The starting design was an 85-residue minibinder that laid two helices against a stress-response A/B barrel domain-containing protein from Pentapetalae.

Target, possibly one domain of the protein: MAEQWVSPPMQICTSPYIEMQILSNKGETNESDPFRSWSVITNGFKHLVVVKFKEDVVVEEILKGMEKLVSEVDAVKSFEWGQDIESQEMLRQGYTHAFLMTFEKKEDYTAFTSHPSHIEFSATFVTAIDKFVVLDFPSVLAKSPA

Starting binder: NNEDEEDLKADEEDERKEMIIMYMLHILRQALEVAREELASGEGSEDDEDKIRYREDRRSRLERKLRKVRKRMAKRKRRRLKNLQ

Here is the predicted structure of the unmutated complex.
């Protein structure tokens, strides 16, 4: 895609979530303002991978390897994945699977990515994919559970 | 025409290679940074030095491949721009 969608105006020289966290935590906001809480509702750190596998890949074997990797790295708080069943081809742009790992904090994500098991798995994983997108982000809880 | 289609396919494959190489380099560079910090603080082991050398070699090979891929793409782009003049 030649043009990238630009997100709403956020600070470009610092992490947006860190700047908003600092503003919320300074105590400059009135404690009686019950709606200034979005910046204190971070729900850990997320590693999202969206992929299209090559045609000849046995996806079950990749999934087994990924589950084994997660079991070897205590830093991973949770892992879930799914195959798309609802999106039209044009909207999903050929991607078929999503993998989501949750870490309690950024340092846990770094421990995972630098873990020897992850390095070796990733070398195999990239041979199985046609294309992929990776997003690594602090999670913001915008709707509280009921 | 057939030549334009071949160039498009070559560009798409090189862009895929570039993305994969950059992903693996990101992982290797991050792992090397952590391992070096652990050695400097005394938390690492002597066996980790051999693993660091191995990963530095992998990183260097990928960096060479990345330069080749980028040079190839830049050469095709310069050729197309020259042909338009």
């Amino acid at each position: 895609m030649a043009e990238q969608w630009v997100s709403p105006p956020m600070q470009i020289c610092t992490s947006p979530y860190i700047e908003m966290q600092i503003l919320s935590n300074k105590g400059e906001t009135n404690e009686s303002d019950p709606f200034r809480s979005w910046s204190v509702i971070t729900n850990g750190f997320k590693h999202l991978v969206v992929v299209k596998f090559k045609e000849d890949v046995v996806v079950e074997e990749i999934l087994k390897g990924m589950e084994k990797l997660v079991s070897e790295v205590d830093a991973v708080k949770s892992f879930e994945w799914g195959q798309d069943i609802e999106s039209q081809e044009m909207l999903r742009q050929g991607y078929t699977h999503a993998f989501l790992m949750t870490f309690e904090k950024k340092e846990d994500y770094t421990a995972f990515t630098s873990h020897p098991s992850h390095i070796e798995f990733s070398a195999t994983f990239v041979t199985a994919i046609d294309k992929f997108v990776v997003l690594d982000f602090p999670s913001v809880l915008a709707k509280s559970p009921a | 025409n057939n030549e334009d289609e071949e160039d498009l396919k070559a560009d798409e494959e090189d862009e895929r290679k570039e993305m994969i190489i950059m992903y693996m380099l990101h992982i290797l560079r991050q792992a090397l940074e952590v391992a070096r910090e652990e050695l400097a603080s005394g938390e690492g082991s002597e066996d980790d030095e051999d693993k660091i050398r191995y990963r530095e070699d992998r990183r260097s090979r990928l960096e060479r491949k990345l330069r080749k891929v980028r040079k190839r793409m830049a050469k095709r782009k310069r050729r197309r721009l020259k042909n338009l003049q």

The binder's first helix made most of the contacts. Met19, Ile20 and Tyr23 covered the target's Val126 and Phe132, while Met24, Ile27, Ala31 and Val34 followed a helical stretch of the target from Ala123 back to Ser114. Binder Arg16 and Gln30 added hydrogen bonds. From the second helix, Arg55 rested on target Ile119 and Arg58 paired with target Glu120.

All structures and binding effects here came from computational prediction, not from laboratory measurement. Each design was made from, and compared with, the best one so far, called the template.

## Design 1

Aspartate 47 was changed to glutamate and lysine 51 to arginine, both in the second helix and neither in steady contact with the target. Predicted binding was about the same, and the template stayed. Arg51 grazed target Pro116 and binder Tyr23 reached target Val134, but these charge-preserving mutations brought no clear benefit.

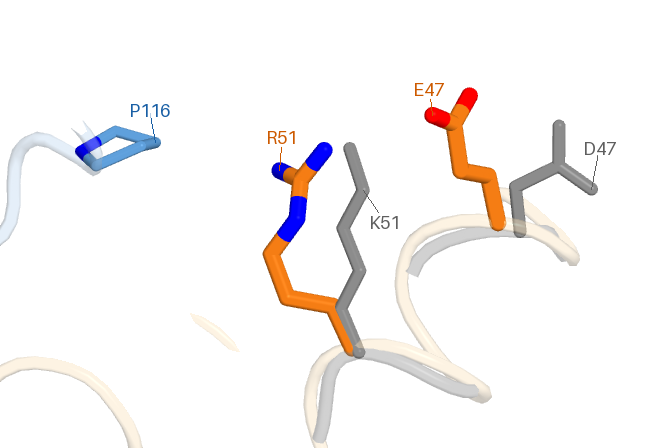
Lysine 51 to arginine and aspartate 47 to glutamate near target Pro116, with the old binder laid onto the new pose (old side chains gray, new ones orange, target residues blue). Here and below, any dashes link polar atoms that lie close in one sampled model; the text goes by what most predictions agree on, which may be fewer bonds.

## Design 2

Isoleucine 20, which lay against target Val126, became leucine, and tyrosine 23, which covered target Val126 and Phe132, became alanine. The design was predicted to bind far more weakly and was dropped. No reliable pose emerged. Losing an aromatic ring from a hydrophobic patch was a plausible cause, though the leucine may have contributed.

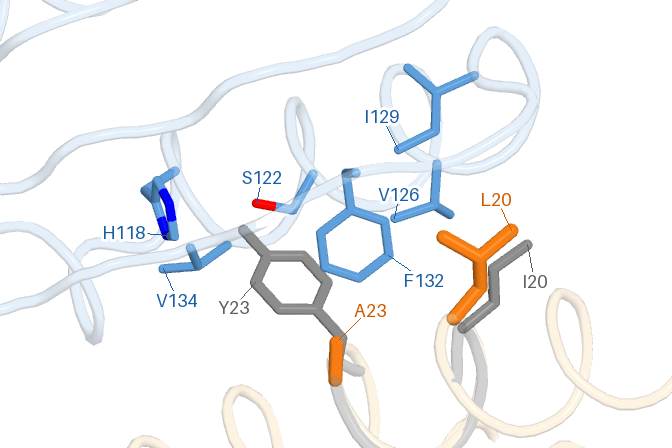
Isoleucine 20 to leucine and tyrosine 23 to alanine, with target residues including Val126 and Phe132.

## Design 3

The only mutation was leucine 25 to isoleucine, at a first-helix position with no steady target contact. This design was predicted to bind more tightly and became the template. Ile25 made no steady contact either, so the contacts did not explain the gain.

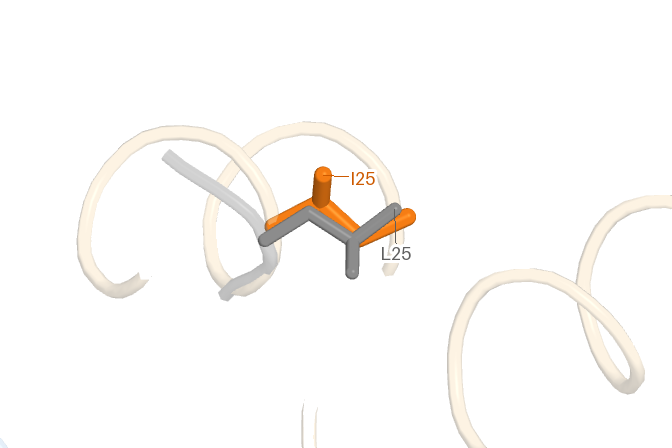
Leucine 25 to isoleucine, with no target residue close enough to draw.

## Design 4

In the second helix, arginine 55 became glutamine, arginine 58 alanine and arginine 70 alanine. Arg55 had rested on target Ile119, Arg58 had formed a salt bridge with target Glu120, and Arg70 had no steady partner. Binding was predicted to be weaker, so the template was retained. Gln55 only brushed Ile119 and the salt bridge was gone. Either loss could have mattered.

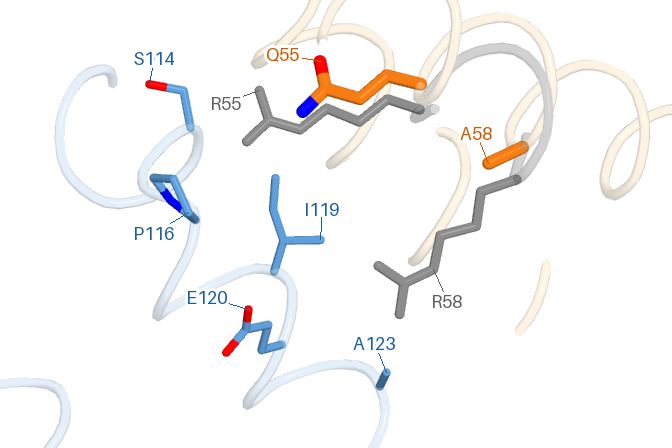
Arginine 55 to glutamine and arginine 58 to alanine, with target residues including Ile119 and Glu120.

## Design 5

This design changed tyrosine 23 to serine, isoleucine 27 to leucine and arginine 70 to lysine. Tyr23 had covered target Val126 and Phe132, Ile27 had met target His118, and Arg70 lay off the interface. It was predicted to bind far more weakly and was discarded. The model could not place it with confidence. As in design 2, a small residue had replaced the ring at 23, a suggestive pattern although neither design isolated it.

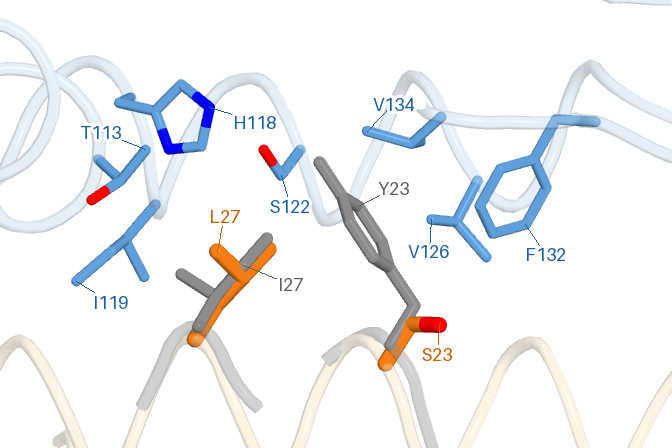
Isoleucine 27 to leucine and tyrosine 23 to serine, with target residues including His118, Val126 and Phe132.

## Design 6

Glutamate 12 became arginine, isoleucine 20 valine and lysine 51 arginine. Of these, only Ile20 had steadily touched the target, at Val126. The combination was predicted to bind more tightly, and all three mutations entered the template. Val20 contacted target Ile129 as well as Val126, and binder Met19 reached target Lys131, while neither new arginine found a steady partner. The smaller valine may have let the helix sit closer, but the credit could not be divided.

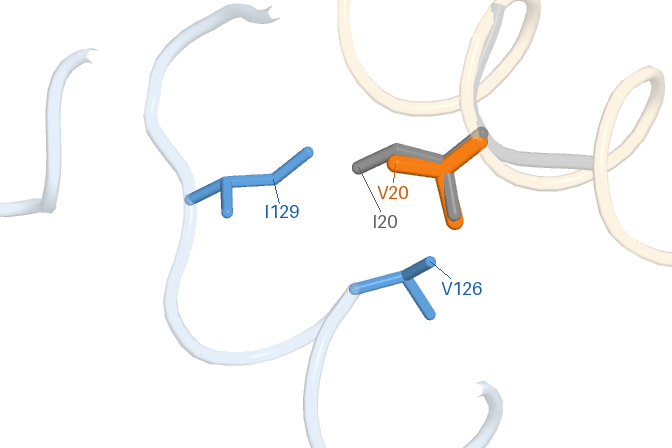
Isoleucine 20 to valine beside target Val126 and Ile129.

## Design 7

Arginine 16 was mutated to histidine and methionine 24 to leucine. Arg16 had hydrogen-bonded to the target backbone at Val126 and Ile129, lying against Asp130 and the like-charged Lys54. Met24 had covered target Ser122, Ala123 and Val126. Far weaker binding was predicted, and the template stood. There was no dependable pose to inspect. Histidine may have been too short for the backbone bonds, or branched leucine may have fitted worse than flexible methionine.

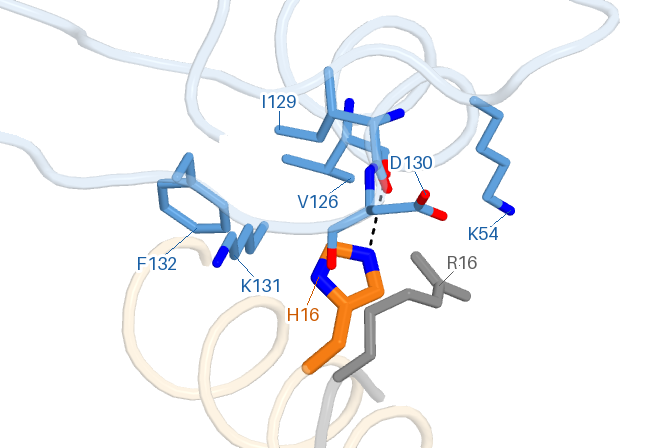
Arginine 16 to histidine, with target residues including Lys54, Val126, Ile129 and Asp130.

## Design 8

Isoleucine 27, next to target His118, became arginine, and arginine 55, on target Ile119, became tyrosine. The pair was predicted to bind more weakly and was not kept. Arg27 contacted target Thr113 and His118, hydrogen-bonded to Tyr109 and formed a salt bridge with Asp136. Tyr55 only skimmed target Ser114, Pro116 and Ile119. The new polar bonds may not have repaid the cost of partly burying a charge.

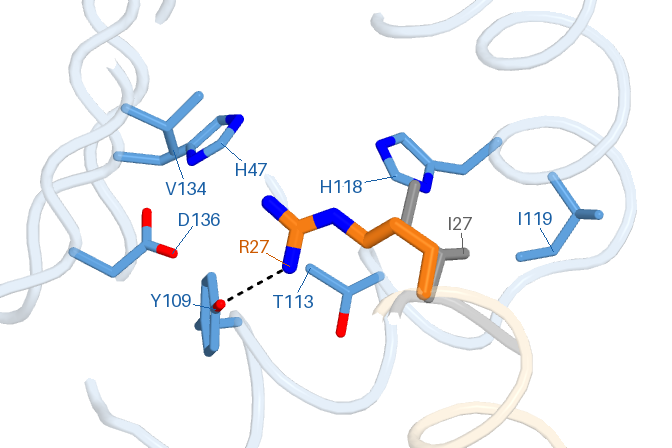
Isoleucine 27 to arginine, with target residues including Tyr109, Thr113, His118 and Asp136.

## Design 9

Arginine 16 became glutamine, methionine 19 phenylalanine and methionine 24 tyrosine. Arg16 had bonded to the target backbone, Met19 had touched target Lys131 and Phe132, and Met24 had covered target Ser122, Ala123 and Val126. The result was predicted to bind far more weakly and was set aside. Its placement was uncertain. Rigid rings might have crowded the methionine sites, and, as in design 7, both Arg16 and Met24 had been lost.

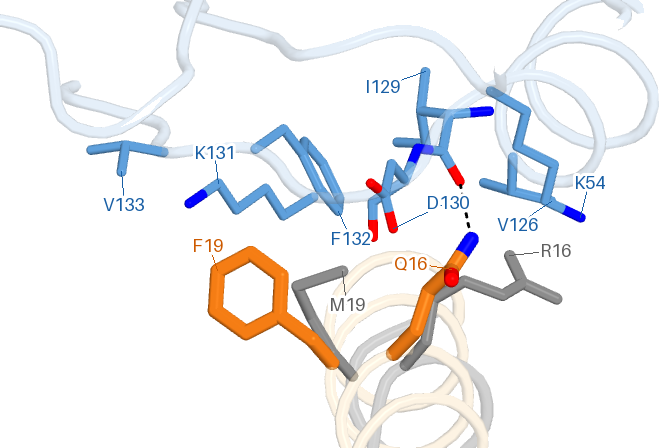
Arginine 16 to glutamine and methionine 19 to phenylalanine, with target residues including Ile129, Lys131 and Phe132.

## Design 10

Valine 20, on target Val126 and Ile129, was changed to lysine, and leucine 28, at the fringe of target Ile119, to asparagine. Predicted binding was far weaker, leaving the template unchanged. The pose shifted, and Asn28 had no steady contact. Lys20 took up backbone hydrogen bonds to Val126 and Ile129 near target Lys54, while binder Arg16 lost its bond to Val126 and paired with target Asp130. A charge at this hydrophobic spot, near another positive charge, was the likelier problem.

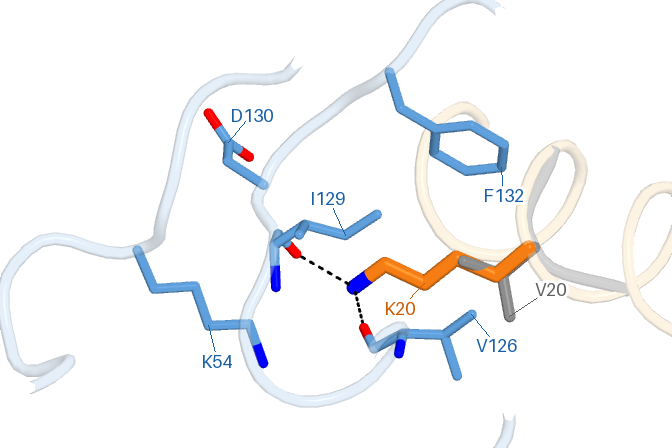
Valine 20 to lysine, with the old binder laid onto the new pose and target residues including Lys54, Val126 and Ile129.

## Design 11

Valine 34, which touched target Ser114, became tyrosine. The design was predicted to bind about as tightly as the template, which stayed. The ring extended the contact to target Thr110 and Ala111, suggesting that this edge had room for bulk but did not reward it.

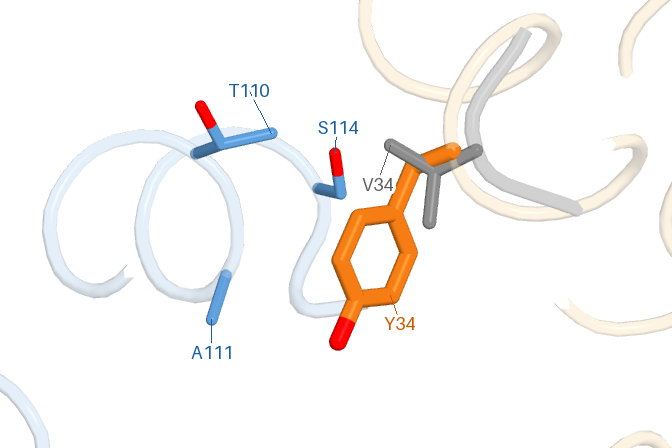
Valine 34 to tyrosine beside target Thr110, Ala111 and Ser114.

## Design 12

Leucine 28, in slight contact with target Ile119, became phenylalanine, and valine 34, on target Ser114, became isoleucine. Together they gave weaker predicted binding and were dropped. Phe28 pressed on Ile119, Ile34 moved to target Thr110, and binder Arg55 bonded to the Ser114 backbone. However, binder Arg58 lost its salt bridge with target Glu120, which may have outweighed those gains.

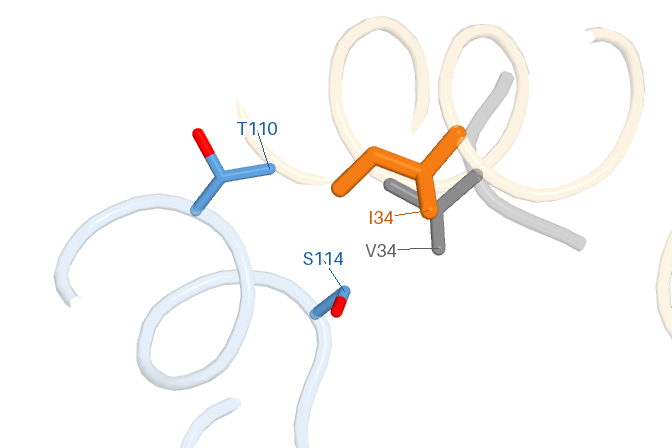
Valine 34 to isoleucine beside target Thr110 and Ser114.

## Design 13

Tyrosine 54, which had no steady target contact, became valine, and arginine 55, on target Ile119, became tyrosine. This design was predicted to bind more tightly and took over as the template. Val54 stayed off the target, Tyr55 rested on Ile119, and binder Arg51 settled against target Pro116. An aromatic face suits an isoleucine, yet Tyr55 had only skimmed it in design 8, so any benefit probably depended on neighboring residues.

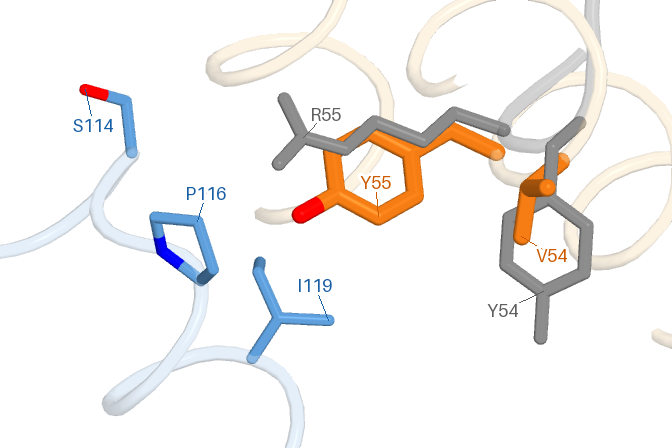
Arginine 55 to tyrosine and tyrosine 54 to valine, with target Ser114, Pro116 and Ile119.

## Design 14

Tyrosine 23 became phenylalanine, leucine 28 methionine and arginine 58 phenylalanine. They had, respectively, covered target Val126 and Phe132, grazed Ile119 and paired with Glu120. The design was predicted to bind more weakly, and the template held. Phe23 kept the same partners, Met28 contacted Ile119 and Phe58 just reached it. The pose shifted, parting binder Ile27 from Ile119 and binder Arg51 from target Pro116. The missing salt bridge was again a suspect, as was extra bulk at 28.

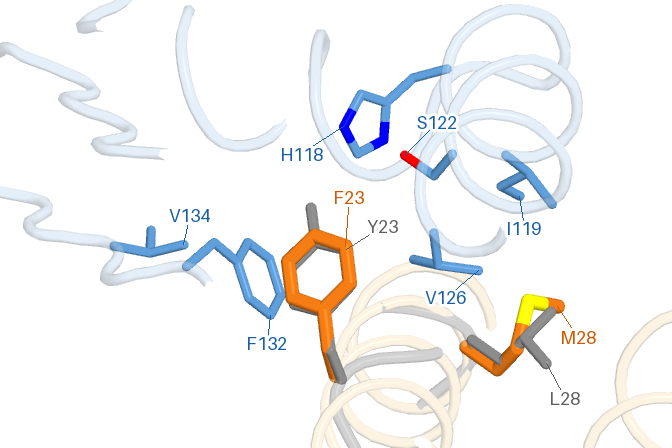
Tyrosine 23 to phenylalanine and leucine 28 to methionine, with target residues including Ile119, Val126 and Phe132.

## Design 15

Valine 20 became tyrosine, alanine 31 leucine and arginine 51 threonine. Val20 had sat on target Val126 and Ile129, Ala31 on Ser114 and Ile119, and Arg51 on Pro116. The prediction was for far weaker binding, so none was kept. No convincing pose was found. Larger side chains at 20 and 31 may have held the first helix away from the target.

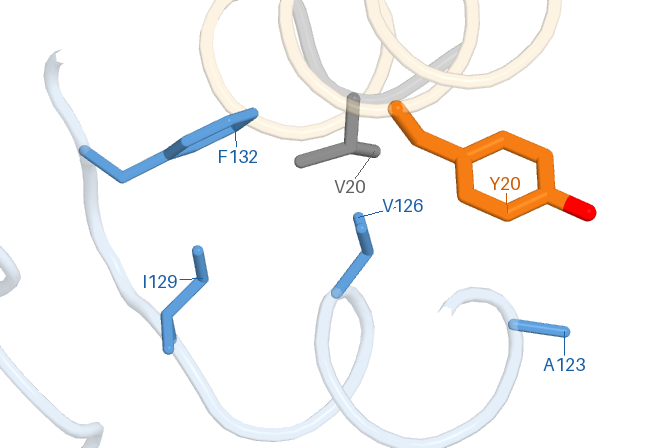
Valine 20 to tyrosine among target Ala123, Val126, Ile129 and Phe132.

## Design 16

Alanine 35, in the first helix and without steady target contact, became leucine. Predicted binding was essentially unchanged, and the template remained. Leu35 found no steady partner either, consistent with a position outside the interface.

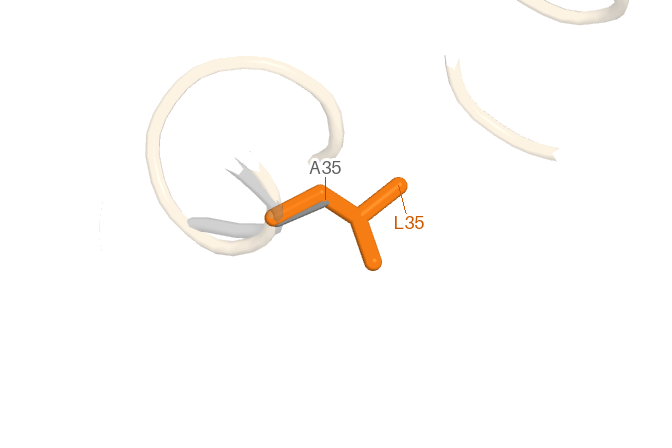
Alanine 35 to leucine, with no target residue near enough to draw.

## What the predictions favored

Design 13 was the best overall, with a confidently modelled interface, and was predicted to bind far more tightly than the starting design. It carried glutamate 12 to arginine, isoleucine 20 to valine, leucine 25 to isoleucine, lysine 51 to arginine, tyrosine 54 to valine and arginine 55 to tyrosine.

Final binder: NNEDEEDLKADREDERKEMVIMYMIHILRQALEVAREELASGEGSEDDEDRIRVYEDRRSRLERKLRKVRKRMAKRKRRRLKNLQ

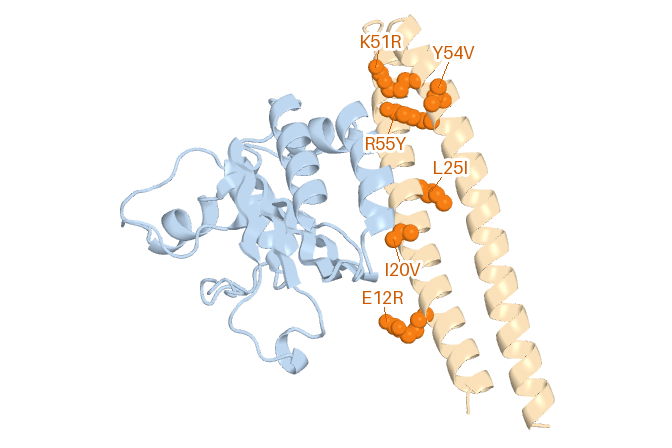
The final complex, with the target pale blue, the binder pale orange and side chains that differ from the start as orange spheres.

Most mutations came in groups, so preferences at single positions remained inferences. Over the target's Val126, Ile129 and Phe132, the predictions favored a compact hydrophobic residue at binder position 20, an aromatic ring at 23 and flexible methionines at 19 and 24, with Arg16 reaching the target backbone. Along target Ser114 to Ile119, they favored a branched hydrophobic residue at binder position 27 and a small one at 31, while 34 tolerated a ring. On the second helix, they favored Tyr55 on target Ile119 with Val54 beside it, Arg51 on target Pro116 and a positive charge at 58 facing target Glu120.

The changes to avoid, on these predictions, were shrinking 23, placing charge at 20 or 27, adding bulk at 20, 28 or 31, replacing Arg16 and Met24 together, and giving up the salt bridge to target Glu120.